# Side-chain swaps in a minibinder against a DUF1828 protein

The target is a DUF1828 domain-containing protein from Vagococcus.

Target sequence: MTYAELLLLSDHYDDEKEFLGDGYFRLRQKDGQHYELAYLKADACGTTSVNPQITVEVIDKKVRAVSLLDLFSTPVRNISESEATETLLEQELVALVLKFKAAKDL

Starting binder sequence: MKYQVLPHDDEWIVIAEYRDPRTGRTYSFALAFADDGSGFRVPSSEEERRRAARRFLRRHRREIERAVREAIRRAAQ

Backbone model:
């Protein structure tokens, strides 16, 4: 994910989840360096669960995936950045960004 | 039994891995905790996973609730 892509998505999504097609999309700034991108699905309790939520860190206009939470997958995933998970987190971020773009034809 | 407690979306969740003695299978699920006395909710849509989570709670509720309340207390400091 590039910084330009983050800015583009920030213009089209916000912290209030939006139903698009078959699920909900949310982009939330947590602090000056961290953003959360989430795709959410309806669960059995009438609420929504992330599938997934990826947290990114932005330093010097470089975007890096630092964690993933997926409460809808089998198994449930809570993944923190490490040398062993870096490639997986970036691959999942690429997939999620494509999902955000596709949902609004960006 | 393995579990983690973490804050998420203005609530607390428990991510657990539990071998159900009824089925002999290991299940992975999330539990959402409300600190208003209503207890744990099981958001999974899969019936088998929900049943396993309820059996997990019947066996371990006191330990898990204690762990969540301790995490809440630490976060408030």
């Amino acid at each position: 994910m590039t910084y330009a892509e983050l800015l583009l998505l920030s213009d089209h999504y916000d912290d209030e989840k939006e139903f698009l097609g078959d699920g909900y999309f949310r982009l939330r700034q947590k602090d000056g360096q961290h953003y959360e991108l989430a795709y959410l699905k309806a669960d059995a309790c009438g609420t929504t669960s992330v599938n997934p939520q990826i947290t990114v860190e932005v330093i010097d206009k470089k975007v890096r995936a630092v964690s993933l939470l997926d409460l809808f997958s089998t198994p449930v995933r809570n993944i923190s950045e490490s040398e062993a998970t870096e490639t997986l987190l970036e691959q999942e971020l690429v997939a999620l960004v494509l999902k955000f773009k596709a949902a609004k034809d960006l | 039994m393995k579990y983690q407690v973490l804050p998420h979306d203005d609530e607390w969740i428990v991510i657990a891995e539990y071998r159900d003695p009824r089925t002999g299978r290991t299940y992975s699920f999330a539990l959402a905790f409300a600190d208003d006395g209503s207890g744990f909710r099981v958001p999974s849509s899969e019936e088998e996973r929900r049943r396993a989570a309820r059996r997990f709670l019947r066996r371990h509720r006191r330990e898990i609730e204690r762990a969540v309340r301790e995490a809440i207390r630490r976060a408030a400091q």

All structures and outcomes here are computed predictions, judged at the binding interface rather than measured.

## Round 1: Y18L, R49Q and E70A

In the starting design, the first baseline, Arg49 on the binder's helix hydrogen-bonds to target Thr74 and the backbone of Ser73. It becomes glutamine, alongside swaps at Tyr18 and Glu70, which make no steady target contact.

The variant performs about the same in silico and is not kept. Gln49 only grazes the target's Ser73 to Val76 loop, and binder Ile15 and Ser28 also lose contacts. The arginine's hydrogen bonds seem dispensable here, unless the other swaps compensate.

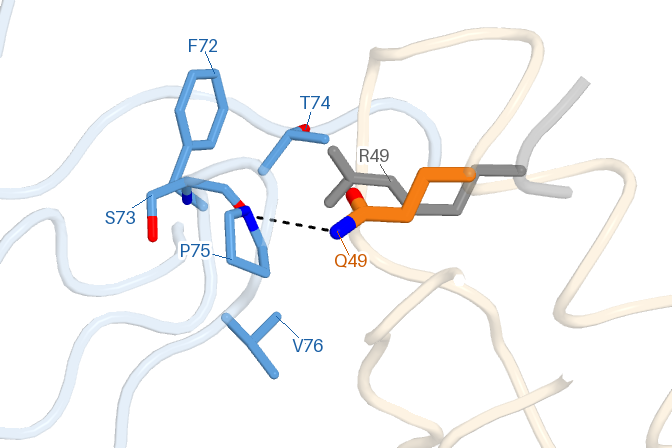
R49Q beside target Phe72 to Val76, with the old side chain in gray, the new one in orange and target residues in blue. Dashes in these pictures mark polar contacts in a single prediction; only those that persist from model to model count as bonds in the text.

## Round 2: H8N, I15V and R41K

All three swaps shorten interface side chains. Binder His8 rests against target Val50 and Leu69, and binder Ile15 against Leu71, Val76 and Asn78. The binder's Arg41 touches target Cys45 and hydrogen-bonds to Thr47.

By the model, this design is far less likely to bind, and the baseline stands. The binder cannot be placed with confidence, so its new contacts are unknown. Smaller side chains may leave the target's nonpolar surface poorly covered.

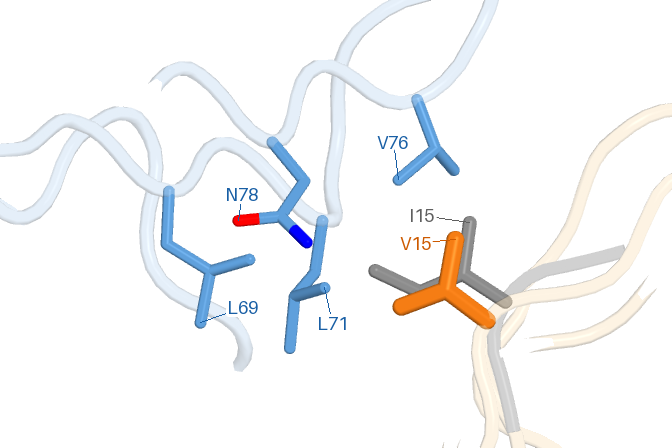
I15V with target Leu69, Leu71, Val76 and Asn78.

## Round 3: L6H, R49K and R50Q

Leu6, on the binder's first strand, lies against target Leu69. On the binder's helix, Arg49 bonds to target Ser73 and Thr74, while Arg50 leans on target Ala44.

The combination underperforms badly in silico and is dropped. No reliable pose emerges. Putting a polar ring against a leucine is a plausible cost, though it cannot be separated from the loss of the arginines.

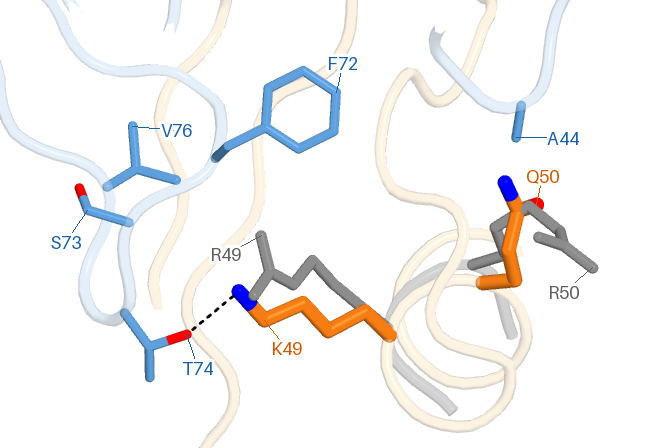
R49K and R50Q with target Ala44, Phe72, Ser73, Thr74 and Val76.

## Round 4: Q4E and E47P

Gln4, also on the binder's first strand, hydrogen-bonds to target Asn78. Binder Glu47, at the start of the helix, has no lasting contact with the target.

This pair outperforms the starting design in silico and becomes the baseline. Glu4 keeps the hydrogen bond and now also packs against Asn78, although binder Ile15 slips off target Leu71. A carboxylate is a good acceptor for an asparagine amide, and proline often suits the first turn of a helix, so either swap could be responsible.

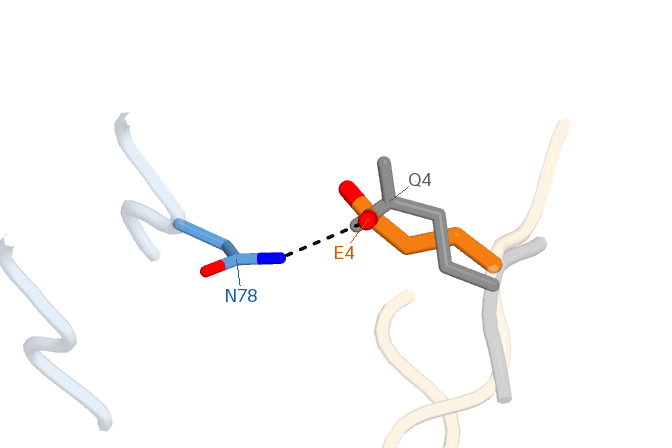
Q4E next to target Asn78.

## Round 5: H8E, D9Y and V42W

Binder His8 covers target Val50 and Leu69, and its loop neighbour Asp9 forms salt bridges with target Arg26 and Arg28. Binder Val42 only brushes target Ala44 and Cys45.

Binding becomes much less likely, by the model, and the swaps are discarded. The prediction settles on no dependable arrangement. Tyrosine cannot supply the charge that paired with the arginines, and glutamate probably sits poorly on a nonpolar patch.

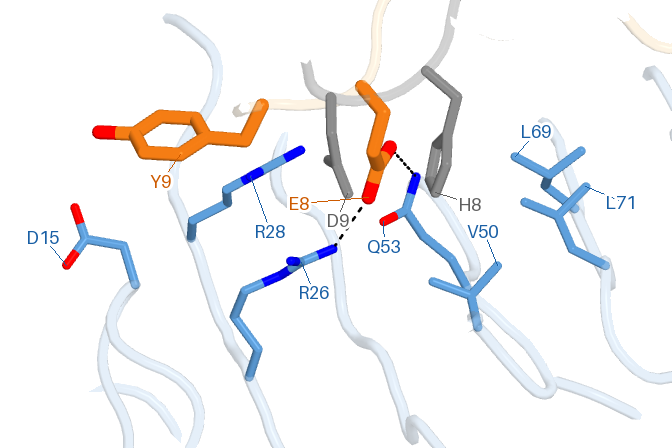
H8E and D9Y among target residues including Arg26, Arg28, Val50 and Leu69.

## Round 6: L31Y and S44T

Leu31, on the binder's third strand, makes no steady target contact. Ser44, in the loop before the binder's helix, lightly touches target Ala44.

In silico the variant underperforms by a wide margin, leaving the baseline unchanged. Tyr31 finds no partner, and Thr44 grazes target Asp43. Binder Pro43 loses its packing with target Asp43 and its backbone bond to Ala44, and binder Ser28 loses its bond to target Val76. Some packing is gained elsewhere, and these mixed shifts do not clearly explain so large a drop.

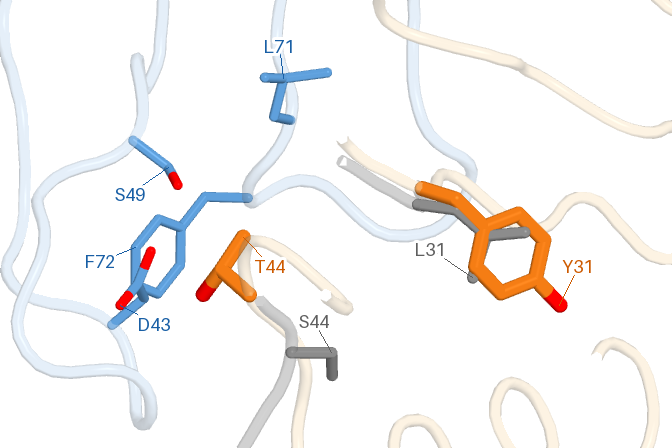
S44T and L31Y with target Asp43, Ser49, Leu71 and Phe72.

## Round 7: S44T and R61E

Binder Ser44, in slight contact with target Ala44, again becomes threonine. This time it is paired with a charge reversal at binder Arg61, a helix residue with no steady target partner.

The design is about as likely to bind as the baseline, by the model, and is not adopted. Thr44 skims Ala44 as serine did, and Glu61 stays unengaged. Threonine alone therefore seems an unlikely explanation for round 6.

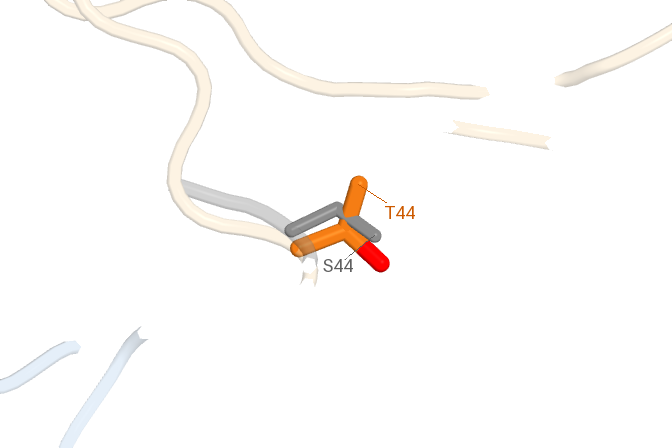
S44T, with no target residue near enough to be drawn.

## Round 8: D9E and P43S

Binder Asp9 pairs with target Arg26 and Arg28. Binder Pro43 sits against target Asp43 and shares a backbone hydrogen bond with Ala44.

The result underperforms in silico and is set aside. Glu9 preserves the salt bridges, but Ser43 only brushes target Ser49 and Leu71, and contacts shift at binder Ile15, Arg41 and Arg49. Losing proline's rigid ring may loosen the loop, although the longer acid could carry its own cost.

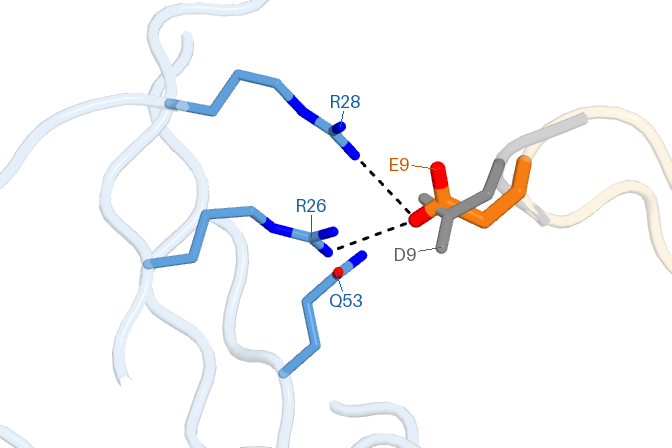
D9E with target Arg26, Arg28 and Gln53.

## Round 9: E4K, D9S and R41M

Each swap alters a binder charge. Glu4 bonds to target Asn78, Asp9 bridges to target Arg26 and Arg28, and Arg41 lies against target Cys45.

The model finds this variant far less likely to bind, so nothing carries forward. It yields no trustworthy pose to inspect. Removing the acid opposite the target's arginines is a likely contributor, as in round 5, and lysine cannot accept a hydrogen bond as Glu4 can.

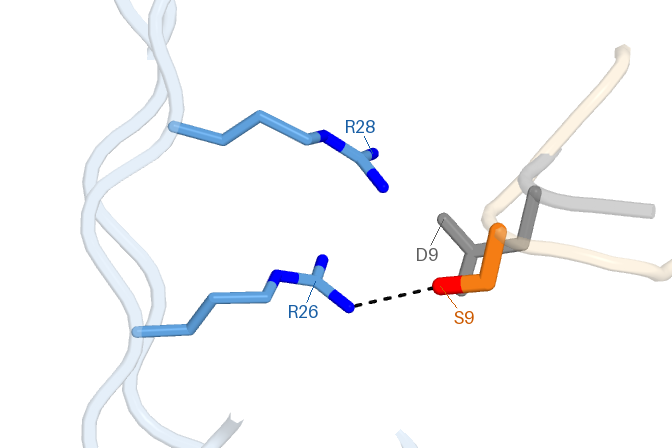
D9S with target Arg26 and Arg28.

## Round 10: E4A, L6T and R49N

These swaps trim the binder residues that meet target Asn78, Leu69, and Ser73 with Thr74, respectively.

The trimmed design underperforms heavily in silico, and the baseline remains. Ala4 and Thr6 have no steady contacts, Asn49 scarcely reaches target Thr74, and binder Ser28 lets go of target Pro75 and Val76. New contacts from binder Arg41, Pro43 and Glu46 apparently cannot make up for side chains too short to reach their partners.

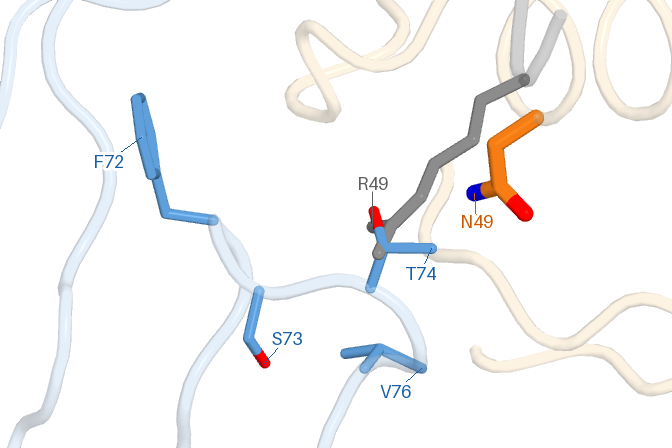
R49N with target Phe72, Ser73, Thr74 and Val76.

## Round 11: E4D and H8L

On the binder's first strand, Glu4 both bonds to and packs against target Asn78, while His8 spans target Val50 and Leu69.

By the model, the pair makes binding far less likely, and it is not retained. Asp4 hardly reaches Asn78, and Leu8 holds Leu69 but not Val50. Because aspartate keeps the charge, reach may be what matters at position 4, though the loss of histidine could also contribute.

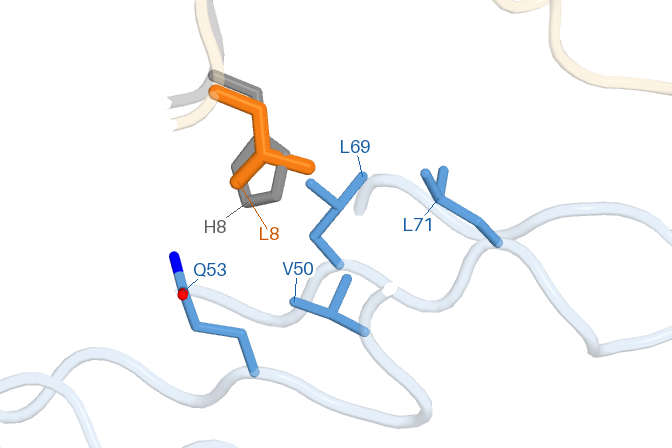
H8L with target Val50, Gln53, Leu69 and Leu71.

## Round 12: E4S and F29Y

Binder Glu4, the partner of target Asn78, becomes serine. Binder Phe29, on the third strand and in glancing contact with target Val76, gains a hydroxyl.

This variant greatly underperforms in silico and is dropped. Its position on the target is too uncertain to show contacts. A short residue at position 4 again accompanies a large loss, which supports the argument from reach without clearing Tyr29.

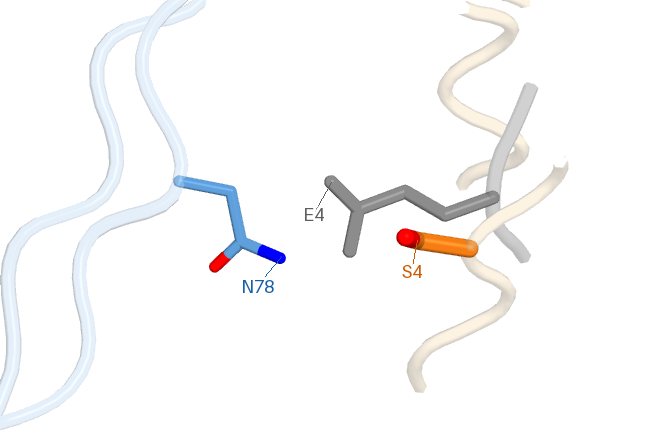
E4S next to target Asn78.

## Round 13: D35E, S44T and H60F

Binder Asp35, in a loop, and His60, in the helix, have no steady target contacts. Binder Ser44 just touches target Ala44.

The design is more likely to bind, by the model, and all three swaps enter the baseline. Glu35 and Phe60 remain unengaged, while Thr44 grazes target Asp43 and Phe72. Binder Arg41 leaves target Cys45 to rest on Thr47 and hydrogen-bond to Ser49, so the loop may be better seated, although no single swap can take the credit. Binder Pro43 gives up the same contacts as in round 6, suggesting that they are not essential.

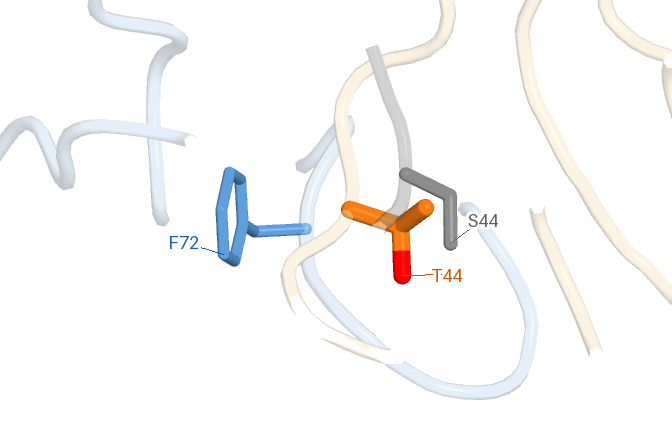
S44T near target Phe72.

## Round 14: R50E and R61E

Two arginines on the binder's helix become glutamates. Arg50 now makes only faint contact with target Ala44, and Arg61 has no steady partner.

The double reversal outperforms the baseline in silico and replaces it. Neither glutamate engages the target, so direct contacts do not explain the gain. R61E was part of a neutral pair in round 7, which hints at R50E, but the background differs and neither swap is tested alone.

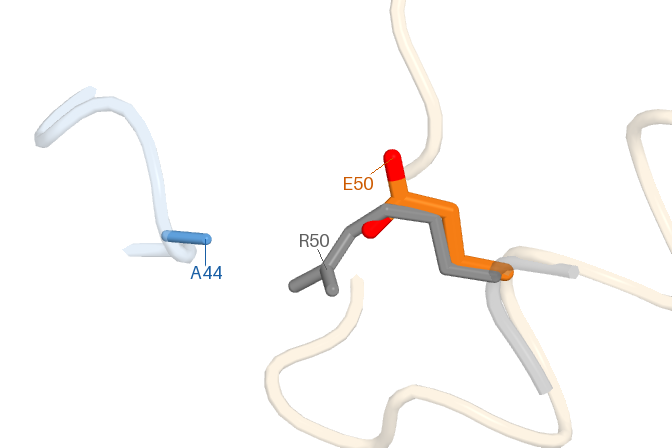
R50E near target Ala44.

## Round 15: L31Y, F40Y and E48A

Binder Leu31, Phe40 and Glu48 sit in a strand, a loop and the helix, respectively, and none holds a target contact.

The model sees little change in the likelihood of binding, and the baseline stays. The new residues are equally unengaged. Binder Ala30, Pro43 and Arg49 gain packing, while Arg49 loses its bond to target Ser73. Tyr31 is tolerated here alongside Thr44, so the loss in round 6 appears to depend on the surrounding sequence.

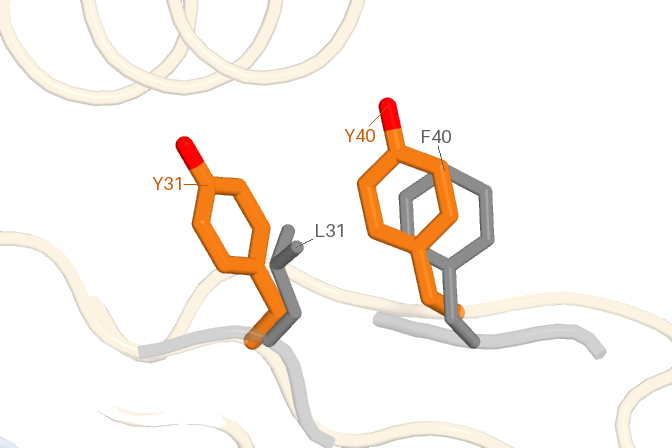
L31Y and F40Y, with no target residue near enough to be drawn.

## Round 16: L6F, I13V and P43Q

Binder Leu6 meets target Leu69, and Ile13 on the binder's second strand meets target Leu71. Binder Pro43 now nestles against target Ser49 and Phe72.

The trio underperforms sharply in silico and is discarded. Phe6 reaches both Leu69 and Asn78 on the target, and Val13 retains Leu71. Gln43, however, only skims target Ser49 and Leu71, and binder Arg41 loses its bond to Ser49. As in round 8, a loop deprived of proline is a reasonable suspect.

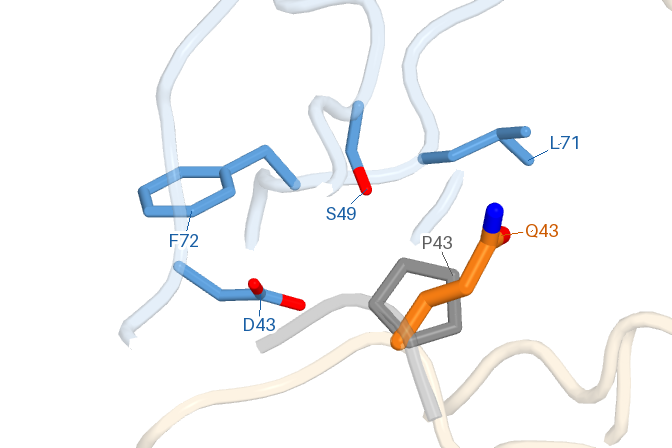
P43Q with target Asp43, Ser49, Leu71 and Phe72.

## Round 17: L6H and E46Y

Binder Leu6, lying against target Leu69, becomes histidine. Binder Glu46, a loop residue with no steady contact, becomes tyrosine.

The variant is much less likely to bind, by the model, and is not kept. His6 leaves Leu69 to pack against and bond with target Asn78, while binder Glu4 loses its own bond there. Tyr46 adds no contact. Histidine seems to sacrifice nonpolar packing merely to compete for a partner already served.

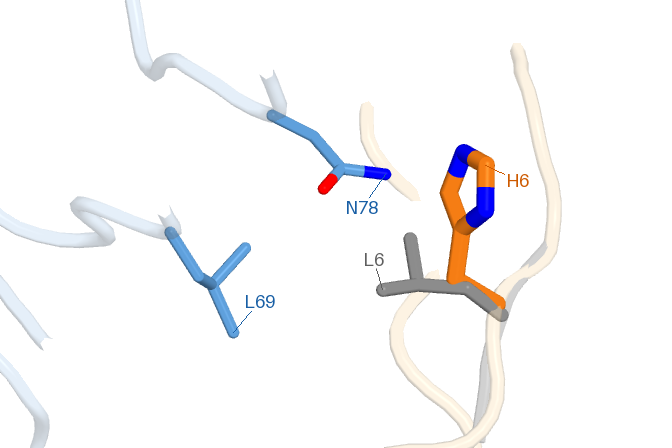
L6H with target Leu69 and Asn78.

## Round 18: I13W and F29L

Binder Ile13 fits against target Leu71, and binder Phe29 lightly brushes target Val76.

In silico this design underperforms severely, and the baseline holds. No convincing complex is predicted. Tryptophan may be too bulky for the space beside Leu71, or the smaller Leu29 may disturb the binder's own packing.

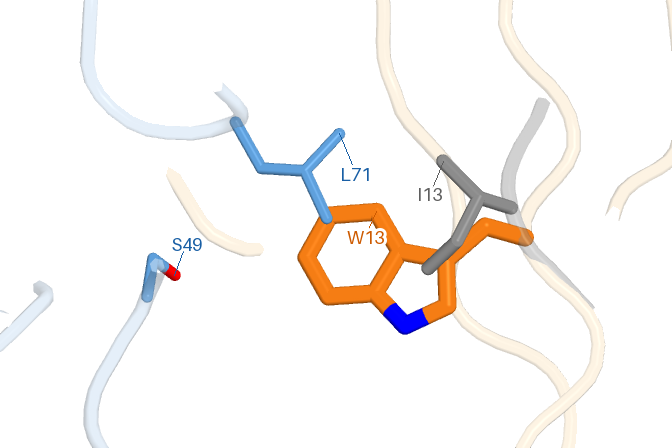
I13W with target Ser49 and Leu71.

## The design with Q4E, D35E, S44T, E47P, R50E, H60F and R61E

The best design is the baseline set in round 14, which also carries the swaps from rounds 4 and 13. By the model, it is far more likely to bind than the starting design, and its interface is predicted with confidence.

Final binder sequence: MKYEVLPHDDEWIVIAEYRDPRTGRTYSFALAFAEDGSGFRVPTSEPERERAARRFLRRFEREIERAVREAIRRAAQ

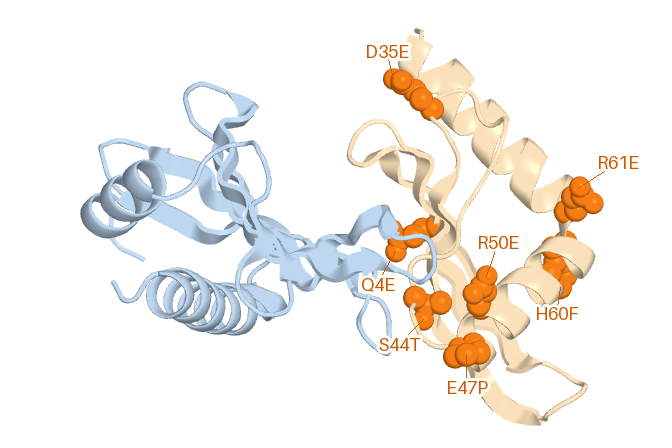
The whole final complex, with the target in pale blue, the binder in pale orange and side chains that differ from the start as orange spheres.

## What this target wants from a binder

The predictions favor medium-sized aliphatic side chains at binder positions 6, 13 and 15, covering target Leu69, Leu71 and Val76, with binder His8 also resting on Leu69. Around this patch they favor glutamate at position 4, long enough to reach target Asn78, and an acid at position 9 for target Arg26 and Arg28. Binder Ser28 adds a hydrogen bond to the backbone of target Val76.

In the loop before the helix, the favored binder keeps Pro43 against target Ser49 and Phe72, and uses Arg41 to pair with target Asp43 and contact Thr47 and Ser49. Binder Arg49 bonds to the target's Phe72 to Thr74 loop, although glutamine is tolerated in one combination.

Because the swaps come in groups, individual preferences remain inferences. The predictions disfavor designs that shorten residue 4, make residue 6 polar, replace His8 or Pro43, neutralize residue 9 or put a bulky ring at position 13. The predicted gains come with the main contact chemistry preserved and most changes made at the edge of the interface or outside it.